# An antibody Fv against a Micrococcales ABM domain-containing protein

Target, an ABM domain-containing protein from Micrococcales: MPQPDVTVVRVVPQPGRTEAVLAVMREVVPIIHEEDGNLLYTVNVEANGDIWFVEKWASREHADRHGRESSVIPILVERTTHLMQGPPEIHSLVPVPIGGAKGAL

Starting Fv, numbered sequentially along each chain: VH: EVQLQQSGAELVKPGASVKLSCTASGFTYIYYLDHWVKQRPEQGLEWIGRIFAVHGLTKYDPKFQGKATITADTSSNSAYLQLSSLTSEDTAVYYCSRSPWVPYKGYWGQGTLVTVSA VL: DIQMTQSPSSLSASLGGKVTITCKASQDIERNLAWYQHKPGKGPRLLIHYASNLEPGIPSRFSGSGSGRDYSFSISNLEPEDIATYYCLQTLSIFTFGGGTKLEIK

The two are predicted to dock like this:
């Protein structure tokens, strides 16, 4: 069985543009939830306005395919690249579940 | 250190086509856009278009539609600009630029001179 | 298409002086405007993005401001190394350079 992928992404919007990024994400996240192998895709806002995505995919290949082929990527390129201070900070992680349900995403 | 190396100068005849290359080294971010910019002699800069390399999604300034074709080869970390049906108006220095998602964090190549002469 | 009108096309100023360059967009570009320095034989150098954000390593004597359609860029305490052509670039859609401003130091 392929090992699940956990991906954490940090995005730093331009000053005052956090809500503009969230507006785009509200449109695309439901589409991402229907993608093959997506097990979790959450949007979290830090007090300073930075946005954190915590994602779980059935495998690393599913996560990589999302990045290459997802229908949402063109939308994100067109509508968010000008709203950000820099590139999304992407961390691909291997889960290490400890304990029962509380130690797993 | 990130570097963009562009292919060498071109001397070509009117009506021909040319394909310019831009290869990055030291660049590891996978969600990048490669841009092409034209500068005619004693003229300003003109944006031609860009490609989102991993997806292959292109966008062009309308005045370069049909003139320019931008492609990418992610396995060789390269982008290409093809110019067709060359005329004297195409004589220029062409720059490539690579940006990691955002348009203004780009790295720039050294430029490639294209000369169209009978 | 978004058109950018950059003024003036050329400037001559004294060392230690101040110059201001303006760009006007044909529509609201929501501060999606960058300023570039370009010297012959080199690729353009980014100075300012998002209208007013100074790039790391760029001296504070460079500044930018504006919103909507109207943007300006200034260099104070002019130095000989500032001899260059300066361009605005709108980055909202289909990127458009201004016509450029050639700066000379007299």
């Amino acid at each position: 069985m392929p090992q699940p992928d956990v991906t954490v992404v940090r995005v730093v919007p331009q000053p005052g543009r956090t809500e503009a990024v969230l507006a785009v994400m509200r449109e695309v996240v439901p589409i991402i939830h229907e993608e093959d192998g997506n097990l979790l895709y959450t949007v979290n806002v830090e007090a300073n306005g930075d946005i954190w995505f915590v994602e779980k995919w059935a495998s690393r290949e599913h996560a990589d395919r999302h990045g290459r082929e997802s229908s949402v990527i063109p939308i994100l390129v067109e509508r968010t690249t000008h709203l950000m201070q820099g590139p999304p900070e992407i961390h691909s992680l291997v889960p290490v579940p400890i304990g029962g349900a509380k130690g797993a995403l | 250190e990130v570097q963009l190396q562009q292919s060498g100068a071109e001397l070509v005849k009117p009506g021909a086509s040319v394909k310019l290359s831009c290869t990055a080294s030291g660049f590891t971010y996978i969600y990048y856009l490669d841009h092409w910019v034209k500068q005619r002699p004693e003229q300003g800069l003109e944006w031609i278009g860009r490609i989102f390399a991993v997806h292959g999604l292109t966008k062009y300034d309308p005045k370069f539609q049909g003139k320019a074709t931008i492609t990418a080869d992610t396995s060789s970390n390269s982008a290409y600009l093809q110019l067709s049906s060359l005329t004297s108006e195409d004589t220029a220095v062409y720059y490539c630029s690579r940006s990691p998602w955002v348009p203004y964090k780009g790295y720039w190549g050294q430029g490639t001179l294209v000369t169209v002469s009978a | 298409d978004i058109q950018m009108t950059q003024s003036p096309s050329s400037l001559s100023a004294s060392l230690g002086g101040k110059v201001t360059i303006t760009c006007k967009a044909s529509q609201d570009i929501e501060r999606n405007l960058a300023w570039y320095q370009h010297k012959p034989g080199k690729g353009p150098r980014l100075l300012i993005h998002y209208a007013s954000n100074l790039e790391p390593g760029i001296p504070s004597r460079f500044s930018g401001s504006g919103s909507g359609r109207d943007y300006s860029f200034s260099i104070s305490n002019l130095e000989p190394e500032d001899i260059a052509t300066y361009y605005c670039l709108q980055t909202l859609s289909i990127f458009t350079f201004g016509g450029g401003t050639k700066l000379e130091i007299k």

All structures and binding outcomes here were computed, not measured.

## 1. VH W101->T

VH W101, in CDR-H3, rested against target L76, V77, T81, P87 and P88. With threonine there, predicted affinity was far lower. No reliable pose emerged, perhaps because threonine was too small to span that surface.

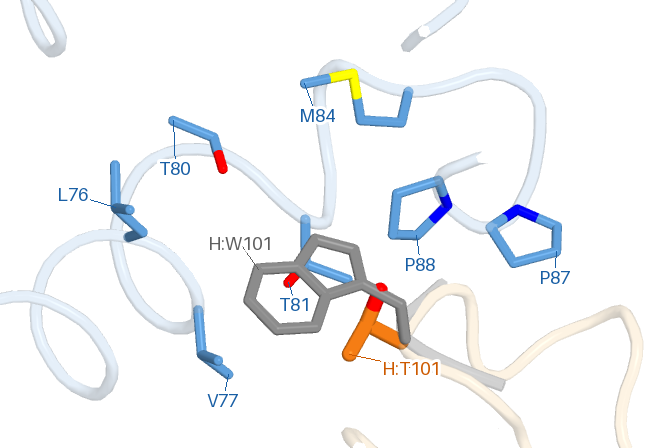
VH W101->T near target L76, V77, T81 and P88, with the old side chain gray, the new one orange and target residues blue. These views use one predicted model apiece and draw its polar contacts as dashes; a bond that most other predictions lack is treated as absent in the text.

## 2. VH P100->E

VH P100, also in CDR-H3, lay against target P87. Relative to the running best, the mutant was predicted to bind worse. Glutamate still reached P87, while VH Y29 lost its packing on target P88 and VH H55 gained contact with target R68. The new charge had no partner and probably offered little.

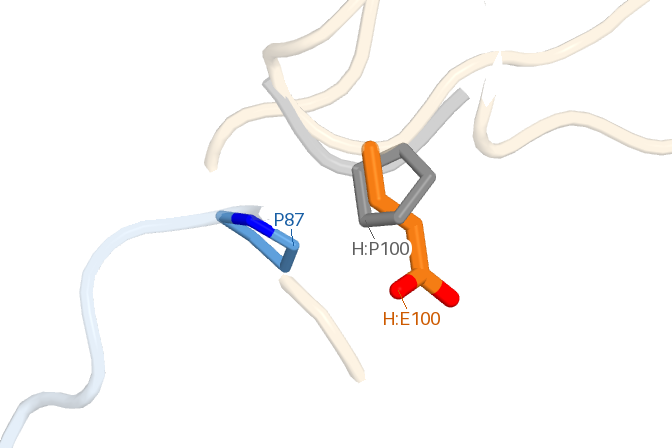
VH P100->E beside target P87.

## 3. VH R50->K

VH R50, in CDR-H2, formed a salt bridge with target E78. Lysine made for a far worse binder in the prediction. The complex could not be placed with confidence. Since the charge was preserved, arginine's reach and forked hydrogen-bonding group may have mattered.

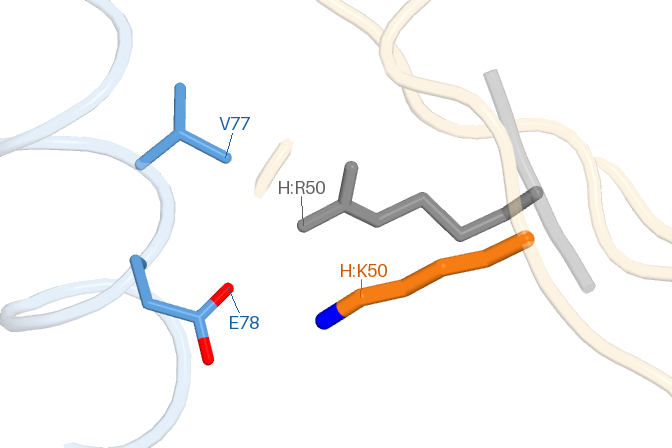
VH R50->K near target V77 and E78.

## 4. VH V54->L

VH V54, in CDR-H2, leaned on target R68. The change yielded a binder expected to grip more firmly, and it became the running best. Leucine kept that contact, and VH Y31 and H55 gained hydrogen bonds to the backbone of target G67 and R68, respectively. The longer nonpolar side chain probably sat better along the arginine's aliphatic stem.

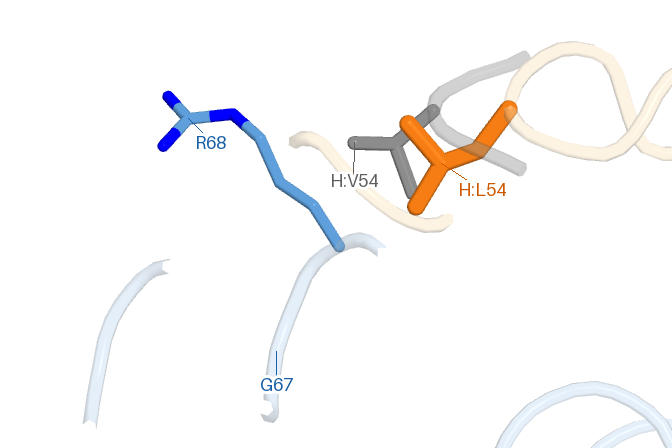
VH V54->L beside target G67 and R68.

## 5. VH F52->Y

VH F52, in CDR-H2, covered target I73 and V77. Once tyrosine was in, computed affinity was lower. The ring kept both contacts, but the backbone hydrogen bonds from VH Y31 and H55 disappeared. A hydroxyl may have been awkward on this nonpolar helix face.

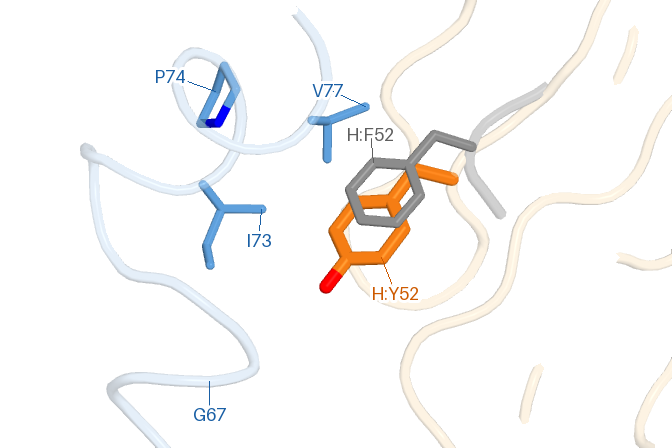
VH F52->Y with target G67, I73, P74 and V77.

## 6. VH K105->L

VH K105, in CDR-H3, only grazed target Q85. The mutant was predicted to bind better and became the running best, carrying VH V54->L/K105->L.

Leucine made no lasting target contact, but other residues shifted. VH F52 gained target P74, VH P103 gained target H82, and VH V102 traded target M84 for P87. VH W101 left target P87, and VH Y104 lost its hydrogen bond to target Q14. The benefit was presumably indirect, perhaps through how the loop settled.

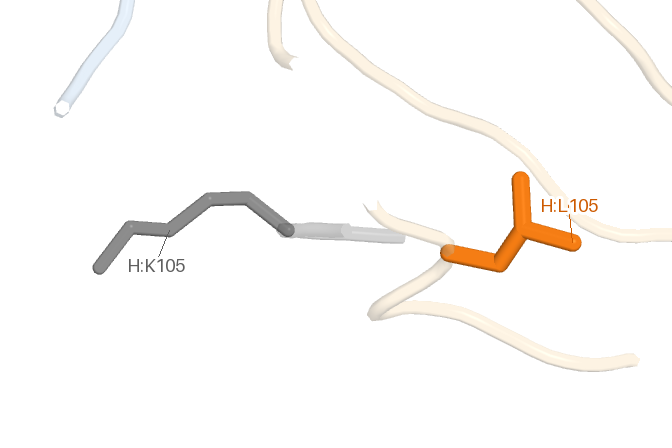
VH K105->L, with the old binder overlaid on the new pose and no target residue near enough to draw.

## 7. VL N32->R

VL N32, in CDR-L1, brushed target H82. Arginine made for a far worse predicted binder. It packed against H82 and hydrogen-bonded to its backbone, but also came close to target R17. Repulsion between the arginines probably outweighed those gains, and VH Y31, L33 and F52 each lost contact with part of the target.

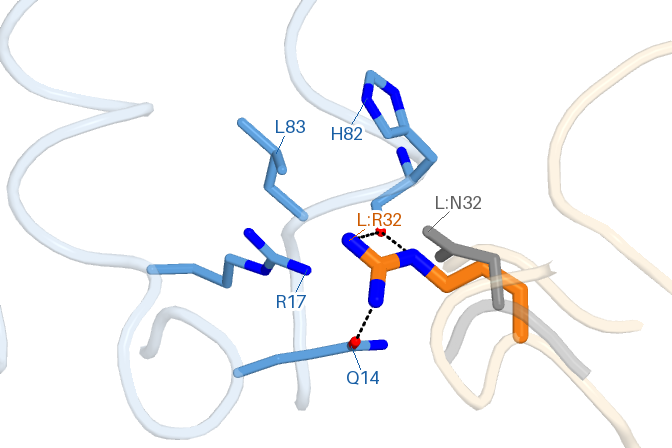
VL N32->R near target Q14, R17 and H82.

## 8. VH Y104->T

VH Y104, in CDR-H3, hydrogen-bonded to the backbone of target Q85. The change yielded a binder expected to grip about as firmly as the running best, and it was not kept. Threonine had no persistent target contact, suggesting that the hydrogen bond contributed little.

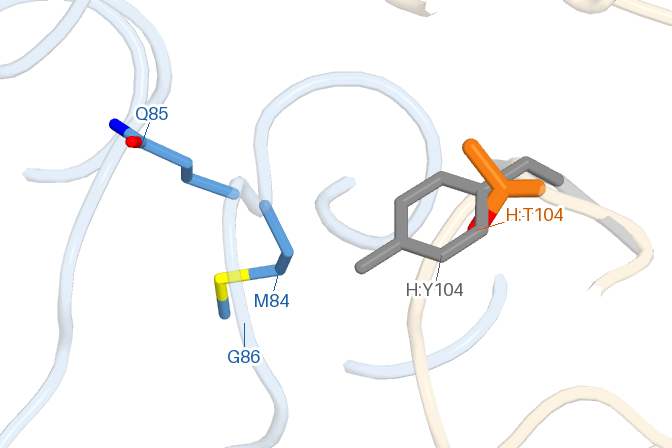
VH Y104->T near target M84, Q85 and G86.

## 9. VH W101->T

In the running best, VH W101 touched target L76, V77, T81, M84 and P88 and hydrogen-bonded to T80. With threonine in this background, predicted affinity was lower. Only the V77 contact survived, while VH Y29 released target P88 and VH Y31 released target I90. The indole apparently helped seat CDR-H1 as well.

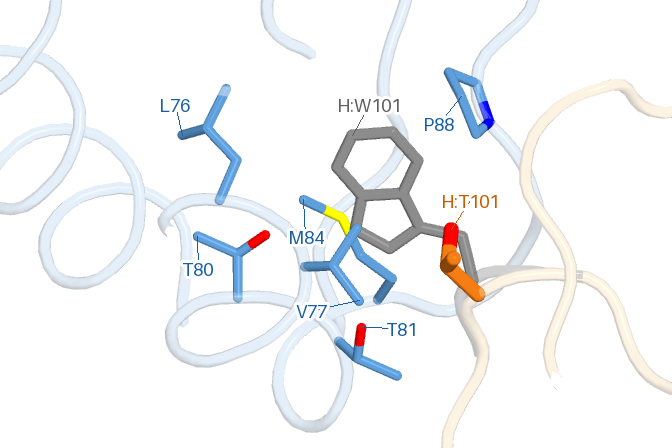
VH W101->T with target L76, V77, T80, T81, M84 and P88.

## 10. VH L54->R

VH L54 lay along target R68. Relative to the running best, the mutant was predicted to bind worse. Arginine formed a salt bridge and a backbone hydrogen bond with target D64 and packed against G67 and R68. However, VH Y29 lost target P88 and VH Y31 lost its hydrogen bond to G67. Positive charge beside R68 probably cost more than the salt bridge returned.

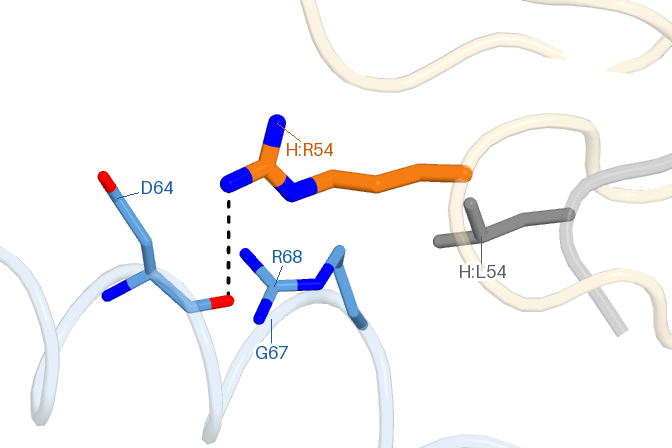
VH L54->R near target D64, G67 and R68.

## 11. VH Y29->D

VH Y29, in CDR-H1, lay over target P87 and P88 and hydrogen-bonded to the P88 backbone. Aspartate made for a worse binder in the model. It hardly reached either proline, and VH W101 lost target M84. A short, charged side chain was probably a poor substitute for an aromatic face against proline rings.

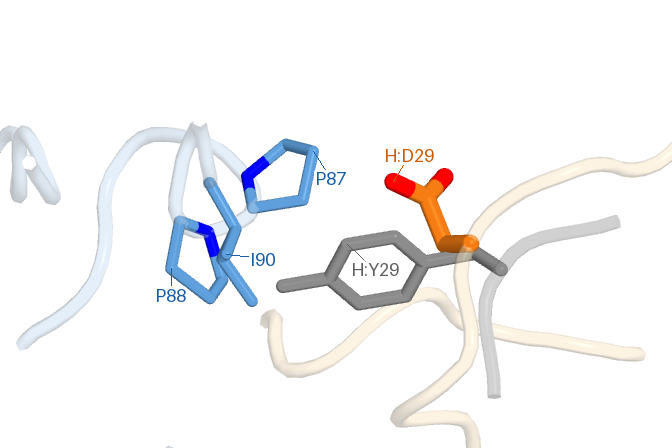
VH Y29->D near target P87, P88 and I90.

## 12. VH L57->W

VH L57, in CDR-H2, rested on target P74. The change yielded a binder predicted to grip less firmly. Tryptophan held no consistent target contact, possibly because its rigid bulk could not fit where leucine had.

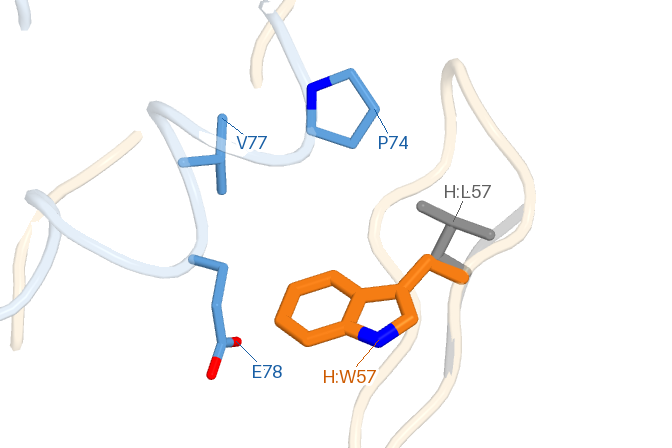
VH L57->W near target P74, V77 and E78.

## 13. VH Y31->T

VH Y31, in CDR-H1, touched target G67, I73 and I90 and hydrogen-bonded to the G67 backbone. Once threonine was in, computed affinity was lower. It only skimmed target G67, I73 and V77, while VH Y29 lost target P88 and VH L54 lost target R68. Threonine kept a hydroxyl but apparently lacked the length and surface to link the helix with the I90 strand.

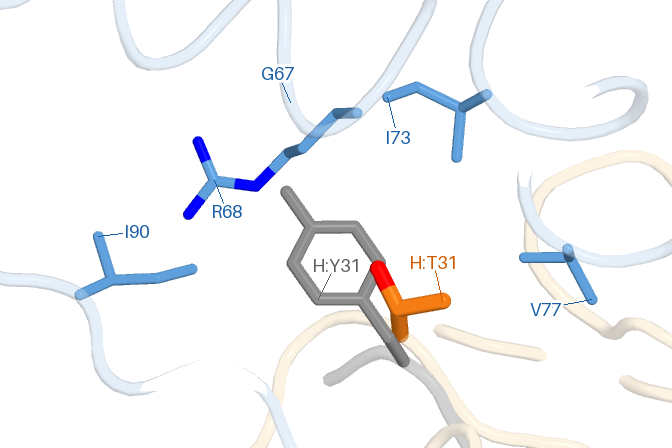
VH Y31->T with target G67, I73, V77 and I90.

## 14. VH W101->S

VH W101 bridged the target's L76–T81 helical stretch and loop residues M84 and P88. The serine mutant was predicted to bind far worse than the running best. Serine made only faint contact with target V77, T81 and M84, and interactions from VH Y29, Y31 and V102 fell away. As with threonine, a small polar side chain seemed unable to fill the site.

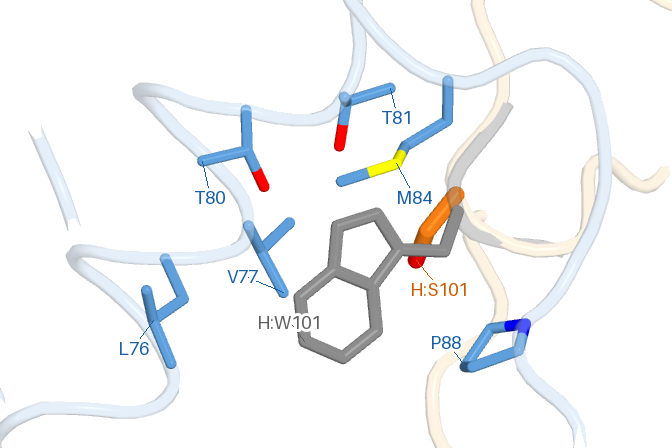
VH W101->S with target L76, V77, T80, T81, M84 and P88.

## 15. VH L54->K

VH L54 sat against target R68. Lysine made for a worse predicted binder. It packed against target G67 and R68, and VH I30 and H55 gained contacts, but VH Y29 lost target P88 and VH Y31 lost its hydrogen bond to G67. Arginine had brought the same losses, suggesting that a long cationic side chain displaced CDR-H1.

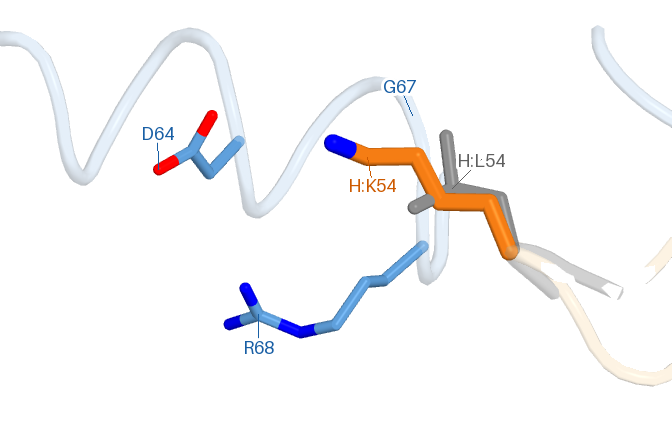
VH L54->K near target D64, G67 and R68, with the old binder overlaid on the new pose.

## 16. VH P100->E

VH P100 still met target P87 in the running best. This time the change yielded a binder expected to grip about as firmly, and it was not carried forward. Glutamate only just reached P87. The contacts did not clearly explain why this background tolerated it better.

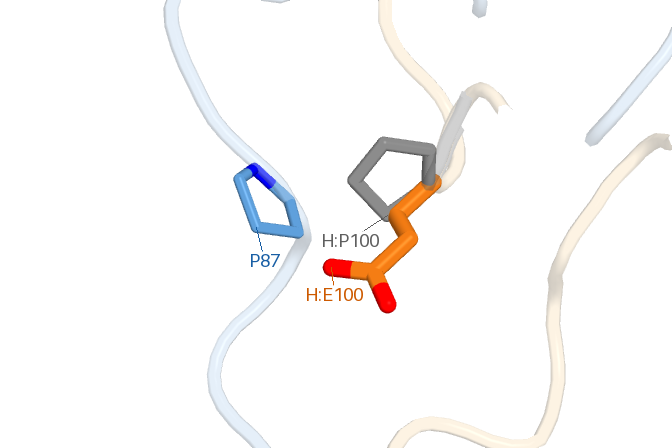
VH P100->E next to target P87.

## 17. VH F52->I

VH F52 spanned target I73, P74 and V77. With isoleucine in place, predicted affinity was lower. It kept P74 and V77 but missed I73. VH H55 and W101 gained hydrogen bonds, whereas VH Y29 and Y31 lost theirs to the target backbone. Hydrophobicity alone seemed insufficient without the broad, flat ring.

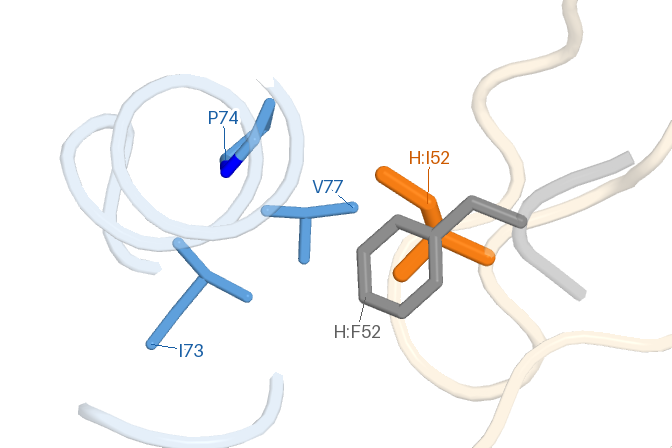
VH F52->I with target I73, P74 and V77.

## 18. VH F52->Y

The VH F52 ring lay across target I73, P74 and V77. Relative to the running best, the tyrosine mutant was predicted to bind worse. It retained I73 and V77 but lost P74, while VH H55 picked up I73. In both backgrounds, the added hydroxyl appeared to disturb the local fit.

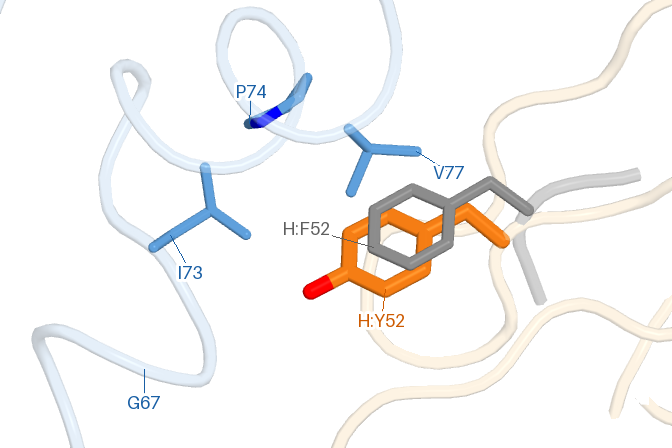
VH F52->Y near target G67, I73, P74 and V77.

## The best design and what the target wants

The best design carried VH V54->L/K105->L. It had a confidently modelled interface and was predicted to bind far better than the start.

Final sequence: VH: EVQLQQSGAELVKPGASVKLSCTASGFTYIYYLDHWVKQRPEQGLEWIGRIFALHGLTKYDPKFQGKATITADTSSNSAYLQLSSLTSEDTAVYYCSRSPWVPYLGYWGQGTLVTVSA VL: DIQMTQSPSSLSASLGGKVTITCKASQDIERNLAWYQHKPGKGPRLLIHYASNLEPGIPSRFSGSGSGRDYSFSISNLEPEDIATYYCLQTLSIFTFGGGTKLEIK

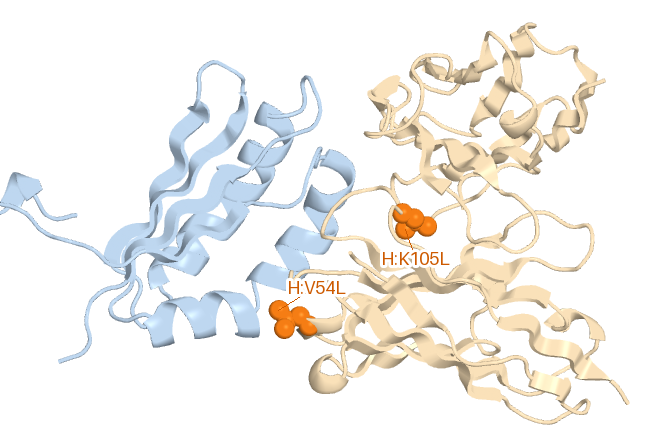
The whole final complex, with the target pale blue, the binder pale orange and the changed side chains as orange spheres.

The predictions favored aromatic side chains at the core of the interface. VH W101 spanned the target's L76–T81 stretch and the loop at M84 and P88, and VH F52 covered target I73, P74 and V77. VH Y29 lay on target P87 and P88, and VH Y31 linked target G67, I73 and I90, each tyrosine adding a backbone hydrogen bond. Smaller side chains fared worse at all four positions, as did an extra hydroxyl at VH 52.

Around that core, the predictions favored leucine at VH 54 against target R68, at VH 57 against target P74, and at VH 105, where it seemed to act indirectly. Target E78 paired with VH R50 and K59, and lysine could not stand in at VH 50. VH Y104 appeared dispensable, and glutamate at VH 100 was at best neutral.

The predictions argued against tryptophan at VH 57 and against positive charge near the target's arginines, at VH 54 beside R68 or VL 32 beside R17, even when it brought new contacts.